# Tuning a minibinder against Rpc25, mutation by mutation

The target is an RNA polymerase III subunit Rpc25 domain-containing protein from Rhabditida, and the sequence shown may be just one domain of it. Its binding site combines hydrophobic side chains on strands with helices and loops that carry several charged and polar groups.

Target sequence: MFILSLLRDTVAIKPHQLSSDQQMVIKKRLNERLANKVVPDLGLCICVYDISEIGDSYILPGEGDCRVRVTFRMIVFRPFVDEVIEAKVVGSSRQGLTLSVEFFEDIFVPAEKLPEPHVFEEDGQVWYWEYAQEDGEPPAKLYMDPGKIVRFRTTELIFKDLKPELSQEERKTEKSMEIKGTMASTGLGCVGWWTADDEDEEAVEDEQDEQEIKTEAS

Starting binder, a helical design of 65 residues: MSEEERKAYIAGKMGRAMLESFERQGLSRAELERVGDAMEDVLELRPDVFSRLFPDAYRRFLRAR

A model of the two together, with the target as the first chain:
Amino acid sequence: MFILSLLRDTVAIKPHQLSSDQQMVIKKRLNERLANKVVPDLGLCICVYDISEIGDSYILPGEGDCRVRVTFRMIVFRPFVDEVIEAKVVGSSRQGLTLSVEFFEDIFVPAEKLPEPHVFEEDGQVWYWEYAQEDGEPPAKLYMDPGKIVRFRTTELIFKDLKPELSQEERKTEKSMEIKGTMASTGLGCVGWWTADDEDEEAVEDEQDEQEIKTEAS
Amino acid sequence: MSEEERKAYIAGKMGRAMLESFERQGLSRAELERVGDAMEDVLELRPDVFSRLFPDAYRRFLRAR
């Protein structure tokens, strides 16, 4: 889900900051530029982990700031292909489900990647898995509606360059990174489907985090 | 902030997922502790970004104040 990536960048710092805590100033500049930003073909940058090398500084003609070449490690959100992740359903349409992991909402599970047989209800714009039950009972309808916590398996990461000619409205709807996933395997889909008849824990609201420890995607 | 308060805001769902991810990649205990320091830098410098990236940890931080 997260990686350390070795990056190089040039940061601008004021001359009086060269003699003070240089590492903190550089970290501040790098986080200002990169935190919560998608780097193409890499992922969503979270924060600077450490600085590996502070290179030579220089001043360009006509500039007041020093330029410093920096080699550093960045914490990056980048799921692996086949990694299983827990997410919240935040959108539902005939095309599929849109998921969210707190800080990232560009996760899509296409309708054909929902558990089979899957049925779309136009009235509520929701999907359900039609689960066969014992003889004499009708099939159960296991809904995947917004607000549910689901497990999906990452199938693909897609990076797109936002073109300069896009309008502001188009830029807000165009995705720079998108995660594609599937729920069409045993153990995927709503987390409650697979924990039935476990102990009815009065869990503290934070106890659900223990379930992430057992992800097999690496 | 107390040492326990630091540990609590790292222990949010995403913070645990991050530490698990790096532990599987073979980071040492000292290197894992630096993950917490890196998150604290973002909280101090850009709390607006931190609250968006780690809303659960941010809520825990606010409650501990």
């Amino acid at each position: 889900m997260f990686i350390l990536s070795l990056l190089r960048d040039t940061v601008a710092i004021k001359p009086h900051q060269l003699s003070s805590d240089q590492q903190m100033v550089i970290k501040k500049r790098l986080n200002e530029r990169l935190a919560n930003k998608v780097v193409p073909d890499l992922g969503l940058c979270i924060c600077v982990y450490d600085i590996s090398e502070i290179g030579d500084s220089y001043i360009l003609p006509g500039e007041g700031d020093c330029r410093v070449r920096v080699t550093f490690r960045m914490i990056v959100f980048r799921p692996f292909v086949d990694e299983v992740i827990e997410a919240k359903v935040v959108g539902s349409s005939r095309q599929g489900l849109t998921l969210s992991v707190e800080f990232f909402e560009d996760i899509f599970v296409p309708a054909e990647k929902l558990p089979e047989p899957h049925v779309f209800e136009e009235d509520g714009q929701v999907w359900y898995w039609e689960y066969a039950q014992e003889d004499g009972e009708p099939p159960a309808k296991l809904y995947m509606d917004p607000g549910k916590i689901v497990r999906f398996r990452t199938t693909e990461l897609i990076f797109k360059d936002l073109k300069p000619e896009l309008s502001q409205e188009e830029r807000k709807t165009e995705k720079s990174m998108e995660i594609k996933g599937t729920m069409a395997s045993t153990g995927l889909g709503c987390v409650g489907w697979w924990t039935a008849d476990d102990e009815d824990e009065e869990a503290v609201e934070d106890e659900q985090d223990e379930q992430e420890i057992k992800t097999e995607a690496s | 902030m107390s040492e326990e308060e630091r540990k609590a805001y790292i222990a949010g769902k995403m913070g645990r997922a991050m530490l698990e991810s790096f532990e599987r990649q073979g980071l040492s205990r000292a290197e894992l502790e630096r993950v917490g320091d890196a998150m604290e830098d973002v909280l101090e410098l850009r709390p607006d970004v931190f609250s968006r990236l780690f809303p659960d940890a941010y809520r825990r931080f606010l409650r501990a104040r």

All structures and outcomes here are computed rather than measured, so real binding may differ.

At the outset, the binder's second helix lays Met18 and Phe22 against target Phe2 and Ile75. Its third helix runs past target Tyr49, Cys47, Lys27 and Lys28, and its later residues reach target Asn36, Ile46 and Glu102. Each candidate is made from, and compared with, the working design, meaning the best binder so far. Mutated positions always belong to the binder.

## 1. Position 14

The variant with tyrosine in place of Met14 is predicted to bind about as strongly as the starting design. On the second helix, methionine rests against target Glu102 and Phe103. Tyrosine keeps these neighbours, adds target Met1 and Val101, and hydrogen-bonds to the Val101 backbone. Extra contacts do not guarantee a better design, and Met14 stays.

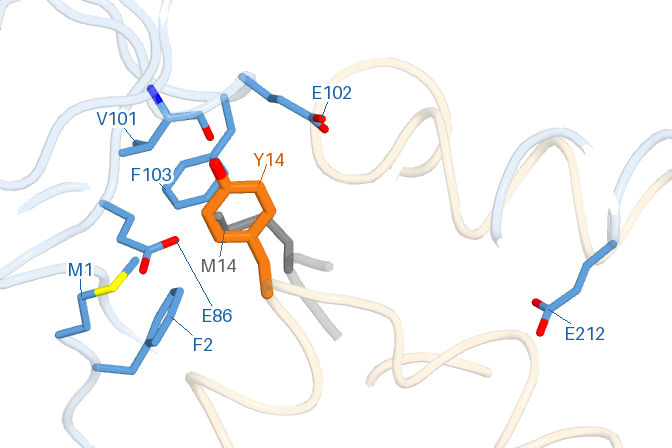
Tyrosine (orange) in place of Met14 (gray), with target residues including Met1, Val101, Glu102 and Phe103 in blue. Dashes in these pictures mark polar contacts in a single prediction; the text counts only contacts that most of the models share.

## 2. Positions 14 and 45

With glutamine in place of both Met14 and Leu45, the binder is expected to hold the target more tightly than the working design does. Gln14 still lies against target Glu102 and Phe103 and adds a hydrogen bond to the backbone of target Val101. On the third helix, Gln45 meets target Lys28, as leucine did.

Polar amides may suit these charged surroundings, but the mutations arrive together, so neither can take the credit. Both are carried forward.

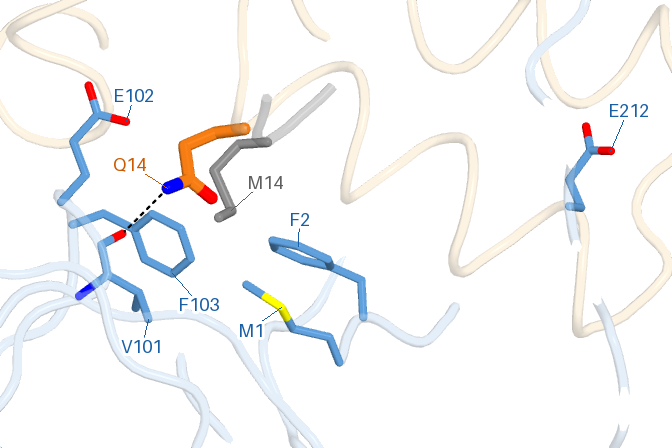
Glutamine in place of Met14, near target Val101, Glu102 and Phe103.

## 3. Position 57

The mutant with leucine in place of Ala57 looks like a step backward in predicted binding. Alanine, on the fifth helix, only grazes target Glu102, and the larger leucine finds no lasting partner on the target. So small a contact change hardly explains the loss. Ala57 is kept.

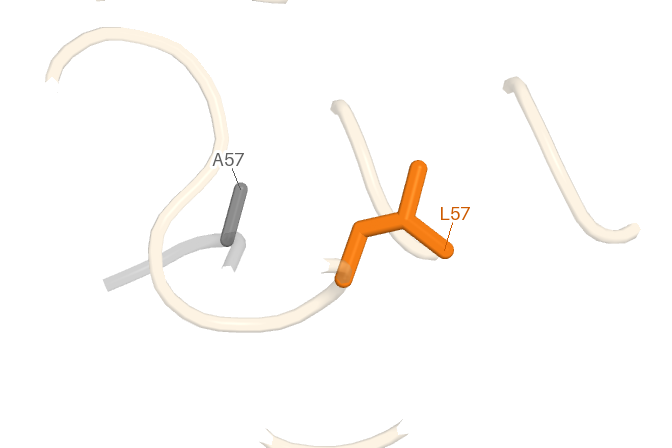
Leucine in place of Ala57, with the earlier binder overlaid on the new pose.

## 4. Position 42

Bearing leucine in place of Val42, the binder is predicted to bind more strongly. From the third helix, valine touches target Cys47, while the longer leucine reaches target Asn31 as well. Nearby, binder Gln45 gains a hydrogen bond to that same asparagine, although binder Phe54 loses its contact with target Phe103.

Leucine's extra carbon plausibly fills this part of the interface better. Leu42 joins the working design.

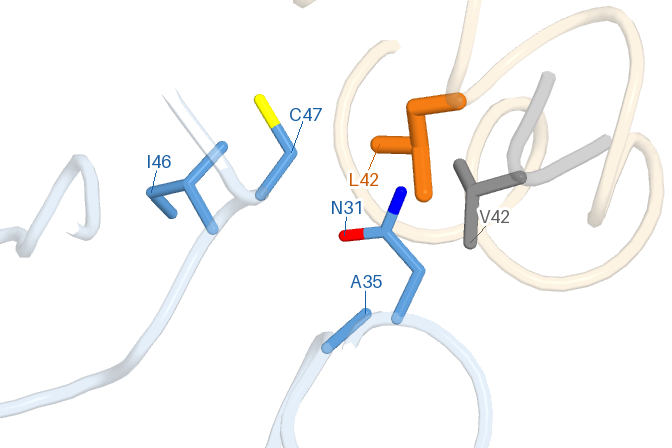
Leucine in place of Val42, with target Asn31, Ala35, Ile46 and Cys47.

## 5. Position 7

Threonine in place of Lys7 gives about the same predicted affinity. Neither side chain at this first-helix position engages the target consistently, which fits the lack of effect. The working design keeps Lys7.

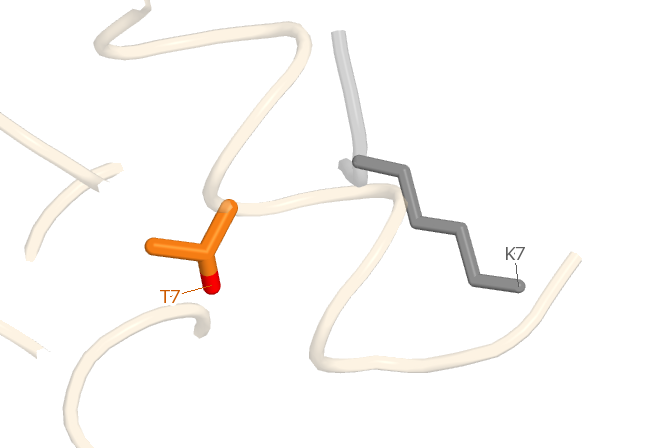
Threonine in place of Lys7, with the earlier binder superimposed on the new pose.

## 6. Positions 22 and 55

Putting isoleucine in place of Phe22 and aspartate in place of Pro55 greatly weakens modelled binding. The phenylalanine ring, on the second helix, covers a hydrophobic patch formed by target Phe2, Ile3, Leu4 and Ile75. Isoleucine reaches only Leu4 and Ile75. On the fifth helix, aspartate gives up proline's contact with target Glu102, whose negative charge may repel it.

Binder Ser21 and Gln25 pick up contacts along the target strand from Phe2 to Leu4, but these do not compensate. This candidate cannot separate the two mutations, and both are dropped.

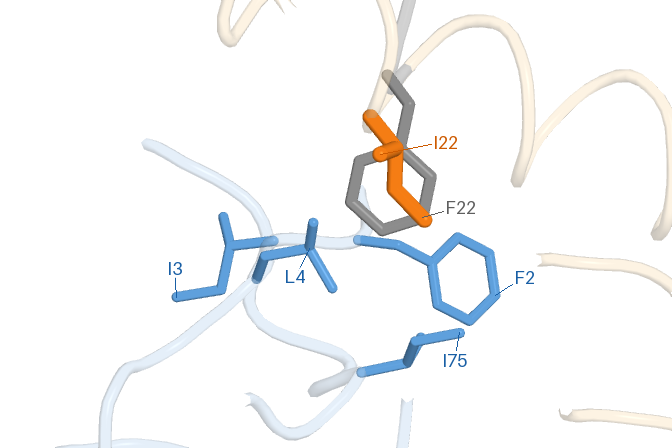
Isoleucine in place of Phe22, with target Phe2, Ile3, Leu4 and Ile75.

## 7. Position 22

The variant with glutamate in place of Phe22 is expected to bind far less strongly. Of the ring's partners on the target, only Leu4 stays in touch, although binder Ser21 again settles against target Phe2. Glutamate probably pays twice, by covering less of the patch and by bringing a charge to a nonpolar surface. Phe22 is retained.

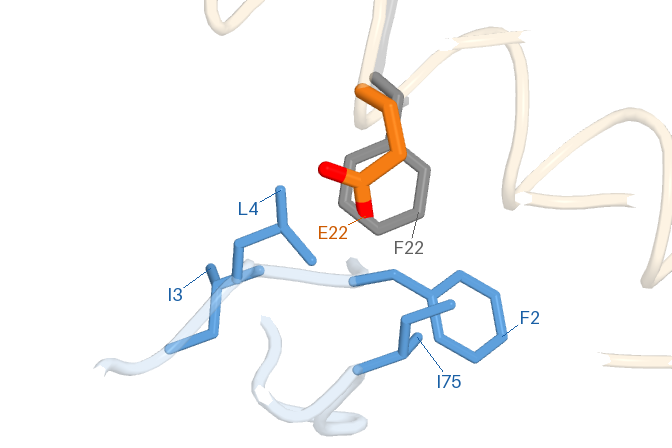
Glutamate in place of Phe22, beside target Phe2, Ile3, Leu4 and Ile75.

## 8. Position 22

With valine in place of Phe22, the binder is predicted to hold the target much more loosely than the working design does. Valine also touches only target Leu4, and binder Ser21 and Gln25 add the same contacts as in candidate 6.

Valine is uncharged, so a large loss here does not require a charge. The common thread among isoleucine, glutamate and valine appears to be that none spans the patch as the broad aromatic ring does. Phe22 stays.

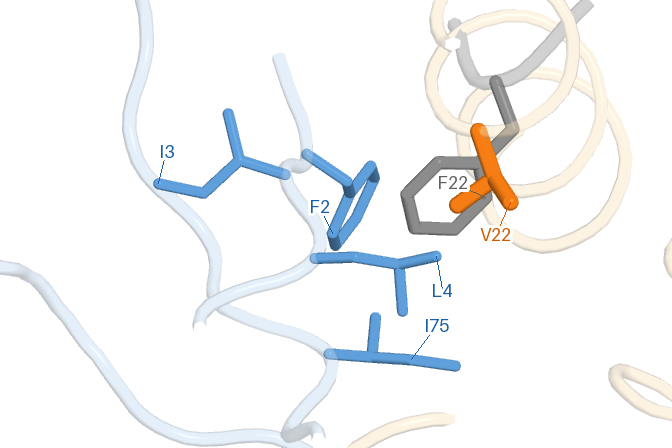
Valine in place of Phe22, shown with target Phe2, Ile3, Leu4 and Ile75.

## 9. Position 11

Tyrosine in place of Ala11 looks like a wash for predicted binding. Like alanine, the much larger ring makes no stable contact with the target from this spot on the first helix. Elsewhere, binder Asp41 stops packing against target Lys27, at no evident cost. Ala11 remains.

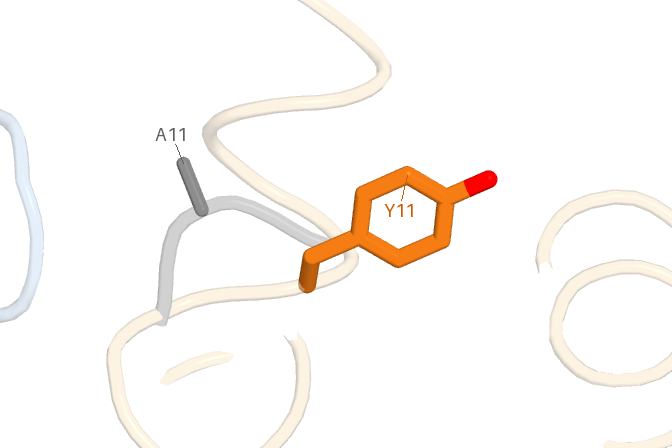
Tyrosine in place of Ala11, with the earlier binder overlaid on the new pose.

## 10. Positions 14 and 45

Bearing methionine in place of Gln14 and leucine in place of Gln45, the binder has essentially unchanged predicted affinity. In the working design, Gln14 leans on target Phe103, whereas methionine also reaches target Met1, Phe2 and Glu102. Leu45 keeps target Lys28 and trades the hydrogen bond to target Asn31 for packing against target Met24 and Lys27. Binder Asp41 loses its packing against that Lys27.

This undoes candidate 2, yet the earlier advantage does not turn into a loss. With Leu42 present, the glutamines may matter less, since a mutation's value can depend on its background. With nothing gained by reverting, both glutamines stay.

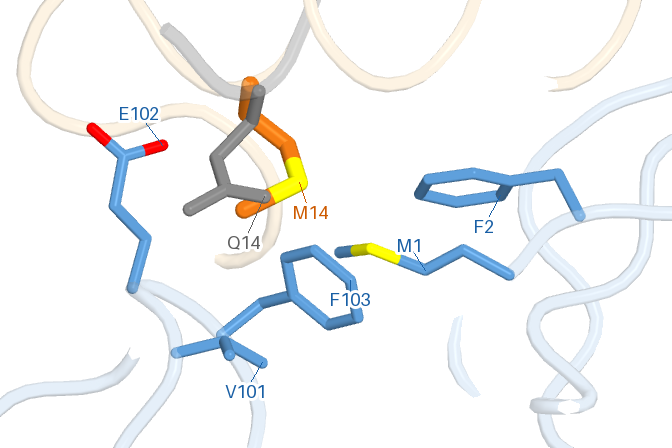
Methionine in place of Gln14, near target Met1, Phe2, Glu102 and Phe103.

## 11. Position 45

Valine in place of Gln45 yields a predicted affinity on a par with the working design. Valine stays against target Lys28 and adds target Glu32, but cannot hydrogen-bond to target Asn31. Binder Val35 now touches target Ile75, binder Arg52 hydrogen-bonds to the backbone of target Phe103, and binder Asp41 loses its packing against target Lys27. These changes may roughly cancel, and Gln45 is kept.

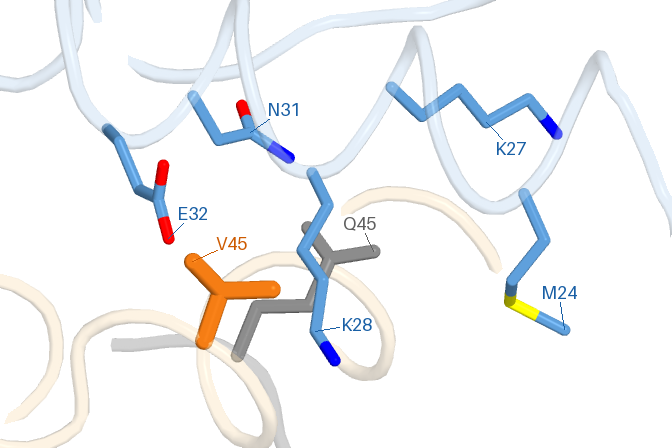
Valine in place of Gln45, with target Lys27, Lys28, Asn31 and Glu32.

## 12. Positions 13 and 42

Putting glutamine in place of Lys13 and valine in place of Leu42 weakens predicted binding. On the second helix, lysine lies against target Gln208, while glutamine merely brushes target Glu86. Val42 keeps target Cys47 but falls short of target Asn31.

The result agrees with candidate 4, where leucine alone outperforms valine, though the mutation at position 13 may contribute too. Neither is adopted.

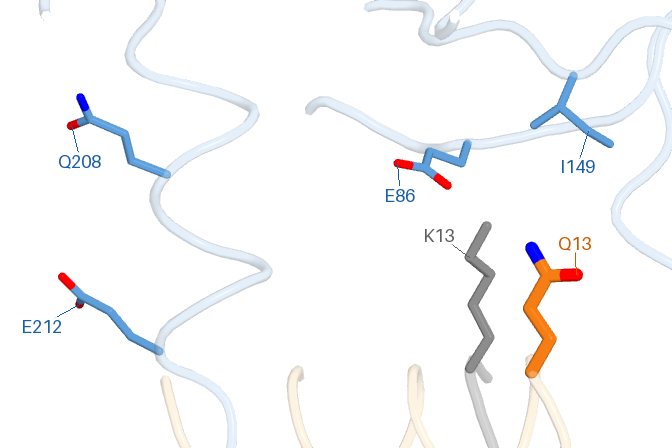
Glutamine in place of Lys13, with target Glu86, Ile149, Gln208 and Glu212.

## 13. Position 39

The variant with leucine in place of Met39 is expected to bind about as strongly as the working design. Methionine, on the third helix, skims target Ile46 and Cys47, and leucine skims only Cys47. Such marginal contact probably leaves little to gain or lose in this swap. Met39 stays.

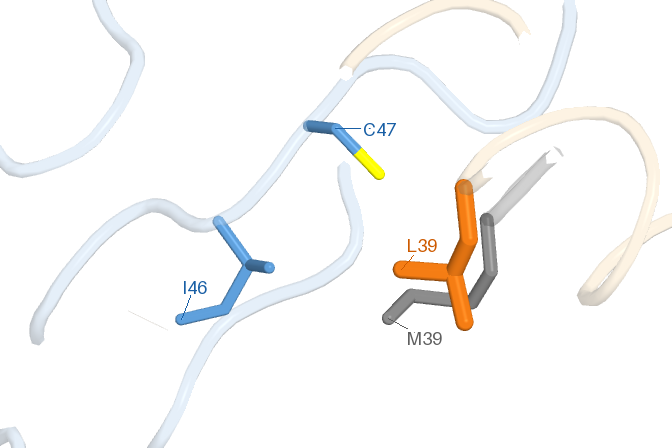
Leucine in place of Met39, near target Ile46 and Cys47.

## 14. Positions 46 and 53

With tyrosine in place of Arg46 and histidine in place of Leu53, the binder's modelled grip is far looser than the working design's. Tyr46, in a loop, settles against target Asn31 and Glu32, which arginine hardly reaches. On the fourth helix, Leu53 contacts target Asn36, Ile46 and Phe103. Histidine keeps Asn36 and Phe103 and adds a hydrogen bond to the asparagine, but loses the isoleucine. Binder Asp41 also stops packing against target Lys27.

A polar ring may be a poor substitute for leucine beside target Ile46, but neither mutation is tested alone. Both are discarded.

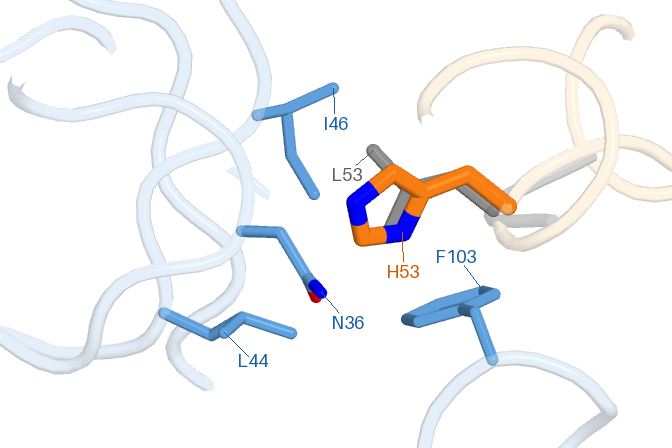
Histidine in place of Leu53, with target Asn36, Leu44, Ile46 and Phe103.

## 15. Position 12

The mutant with glutamate in place of Gly12 looks like a setback for predicted binding. Neither residue holds a contact with the target from this loop. Binder Gln14 loses target Phe103, while binder Phe54 gains it and binder Ser21 packs against target Phe2. Glycine can adopt backbone angles that other residues disfavor, so replacing it may strain the turn into the second helix. Gly12 is retained.

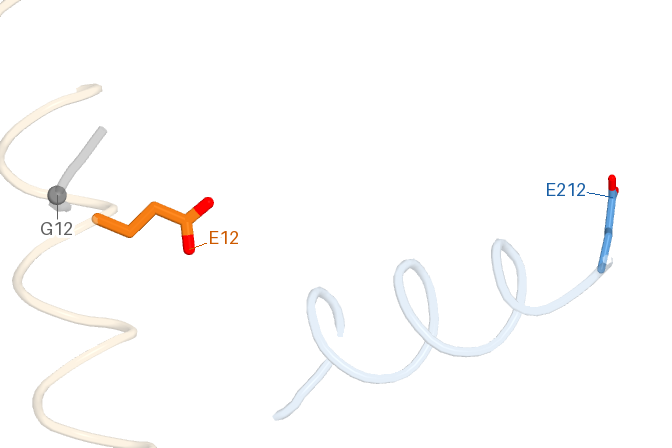
Glutamate in place of Gly12, with target Glu212.

## 16. Position 34

Bearing histidine in place of Arg34, the binder is predicted to bind with much the same strength. Arginine, on the third helix, lies against target Tyr49 and forms a salt bridge with target Asp50, but sits near the positive charge of target Arg73. Histidine keeps the Tyr49 contact and hydrogen-bonds to its backbone. The new bond and reduced repulsion may offset the lost salt bridge. Arg34 stays.

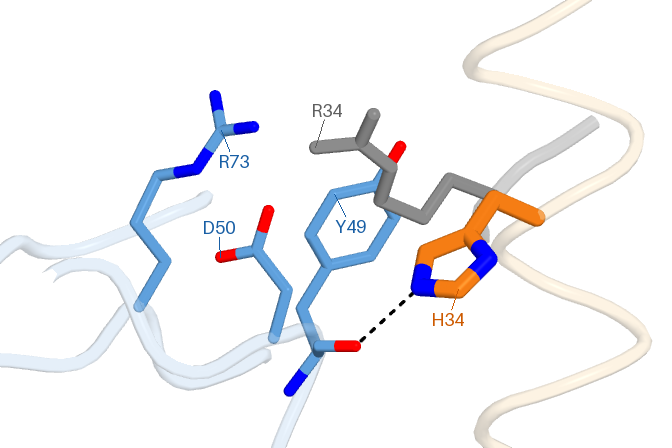
Histidine in place of Arg34, with target Tyr49, Asp50 and Arg73.

## 17. Position 15

Alanine in place of Gly15 brings a gain in predicted affinity. Neither residue makes a persistent contact with the target. Elsewhere, binder Leu53 loses target Phe103, and binder Asp56 no longer sits near the like charge of target Glu102.

Direct contacts do not explain the gain. Alanine favors helices more than glycine does, so it may steady the second helix, which carries Phe22. Ala15 is adopted.

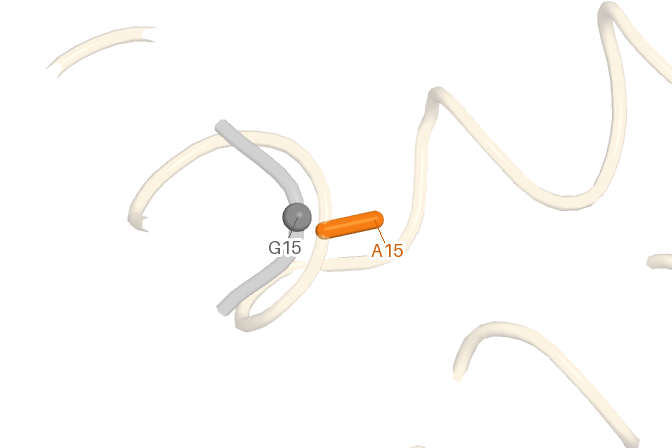
Alanine in place of Gly15, with no target residue close enough to be shown.

## The resulting design

Candidate 17 is the best overall. It carries glutamine in place of Met14, alanine in place of Gly15, leucine in place of Val42 and glutamine in place of Leu45. It is predicted to bind far better than the starting design, and its interface is modelled with confidence.

Final sequence: MSEEERKAYIAGKQARAMLESFERQGLSRAELERVGDAMEDLLEQRPDVFSRLFPDAYRRFLRAR

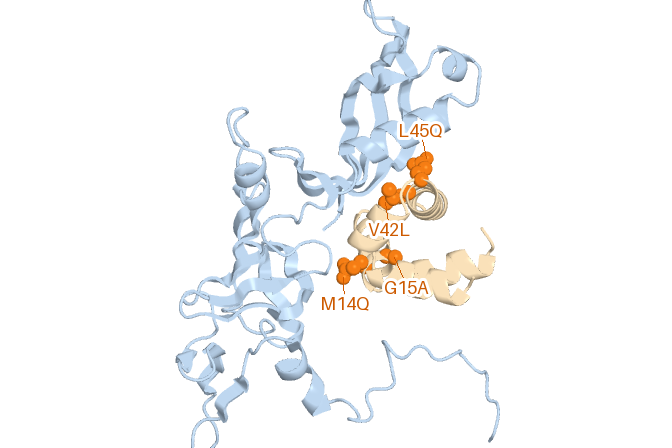
The whole final complex, with the target in pale blue, the binder in pale orange and the side chains that differ from the start as orange spheres.

## What this target wants from a binder

The predictions most clearly favor phenylalanine at binder position 22, spread across target Phe2, Ile3, Leu4 and Ile75. At position 42 they favor leucine, long enough to reach both target Cys47 and Asn31. Binder Leu53 against target Ile46 also seems worth preserving, as do binder Pro55 and Lys13, although the evidence for each comes from paired mutations. Around this core, binder Ser21 and Gln25 hydrogen-bond to the backbone of target Phe2, and binder Asp41 and Arg60 form salt bridges with target Lys27 and Asp209, respectively. No candidate mutates these supporting residues.

Binder positions 14 and 45 accept both polar and hydrophobic side chains, and positions 7, 11, 34 and 39 tolerate the swaps tried. Away from direct contact, the predictions favor alanine in the helix at 15 and glycine in the loop at 12. They argue against smaller or charged side chains at 22, valine at 42 and leucine at 57, and against assuming that an added hydrogen bond makes a better binder.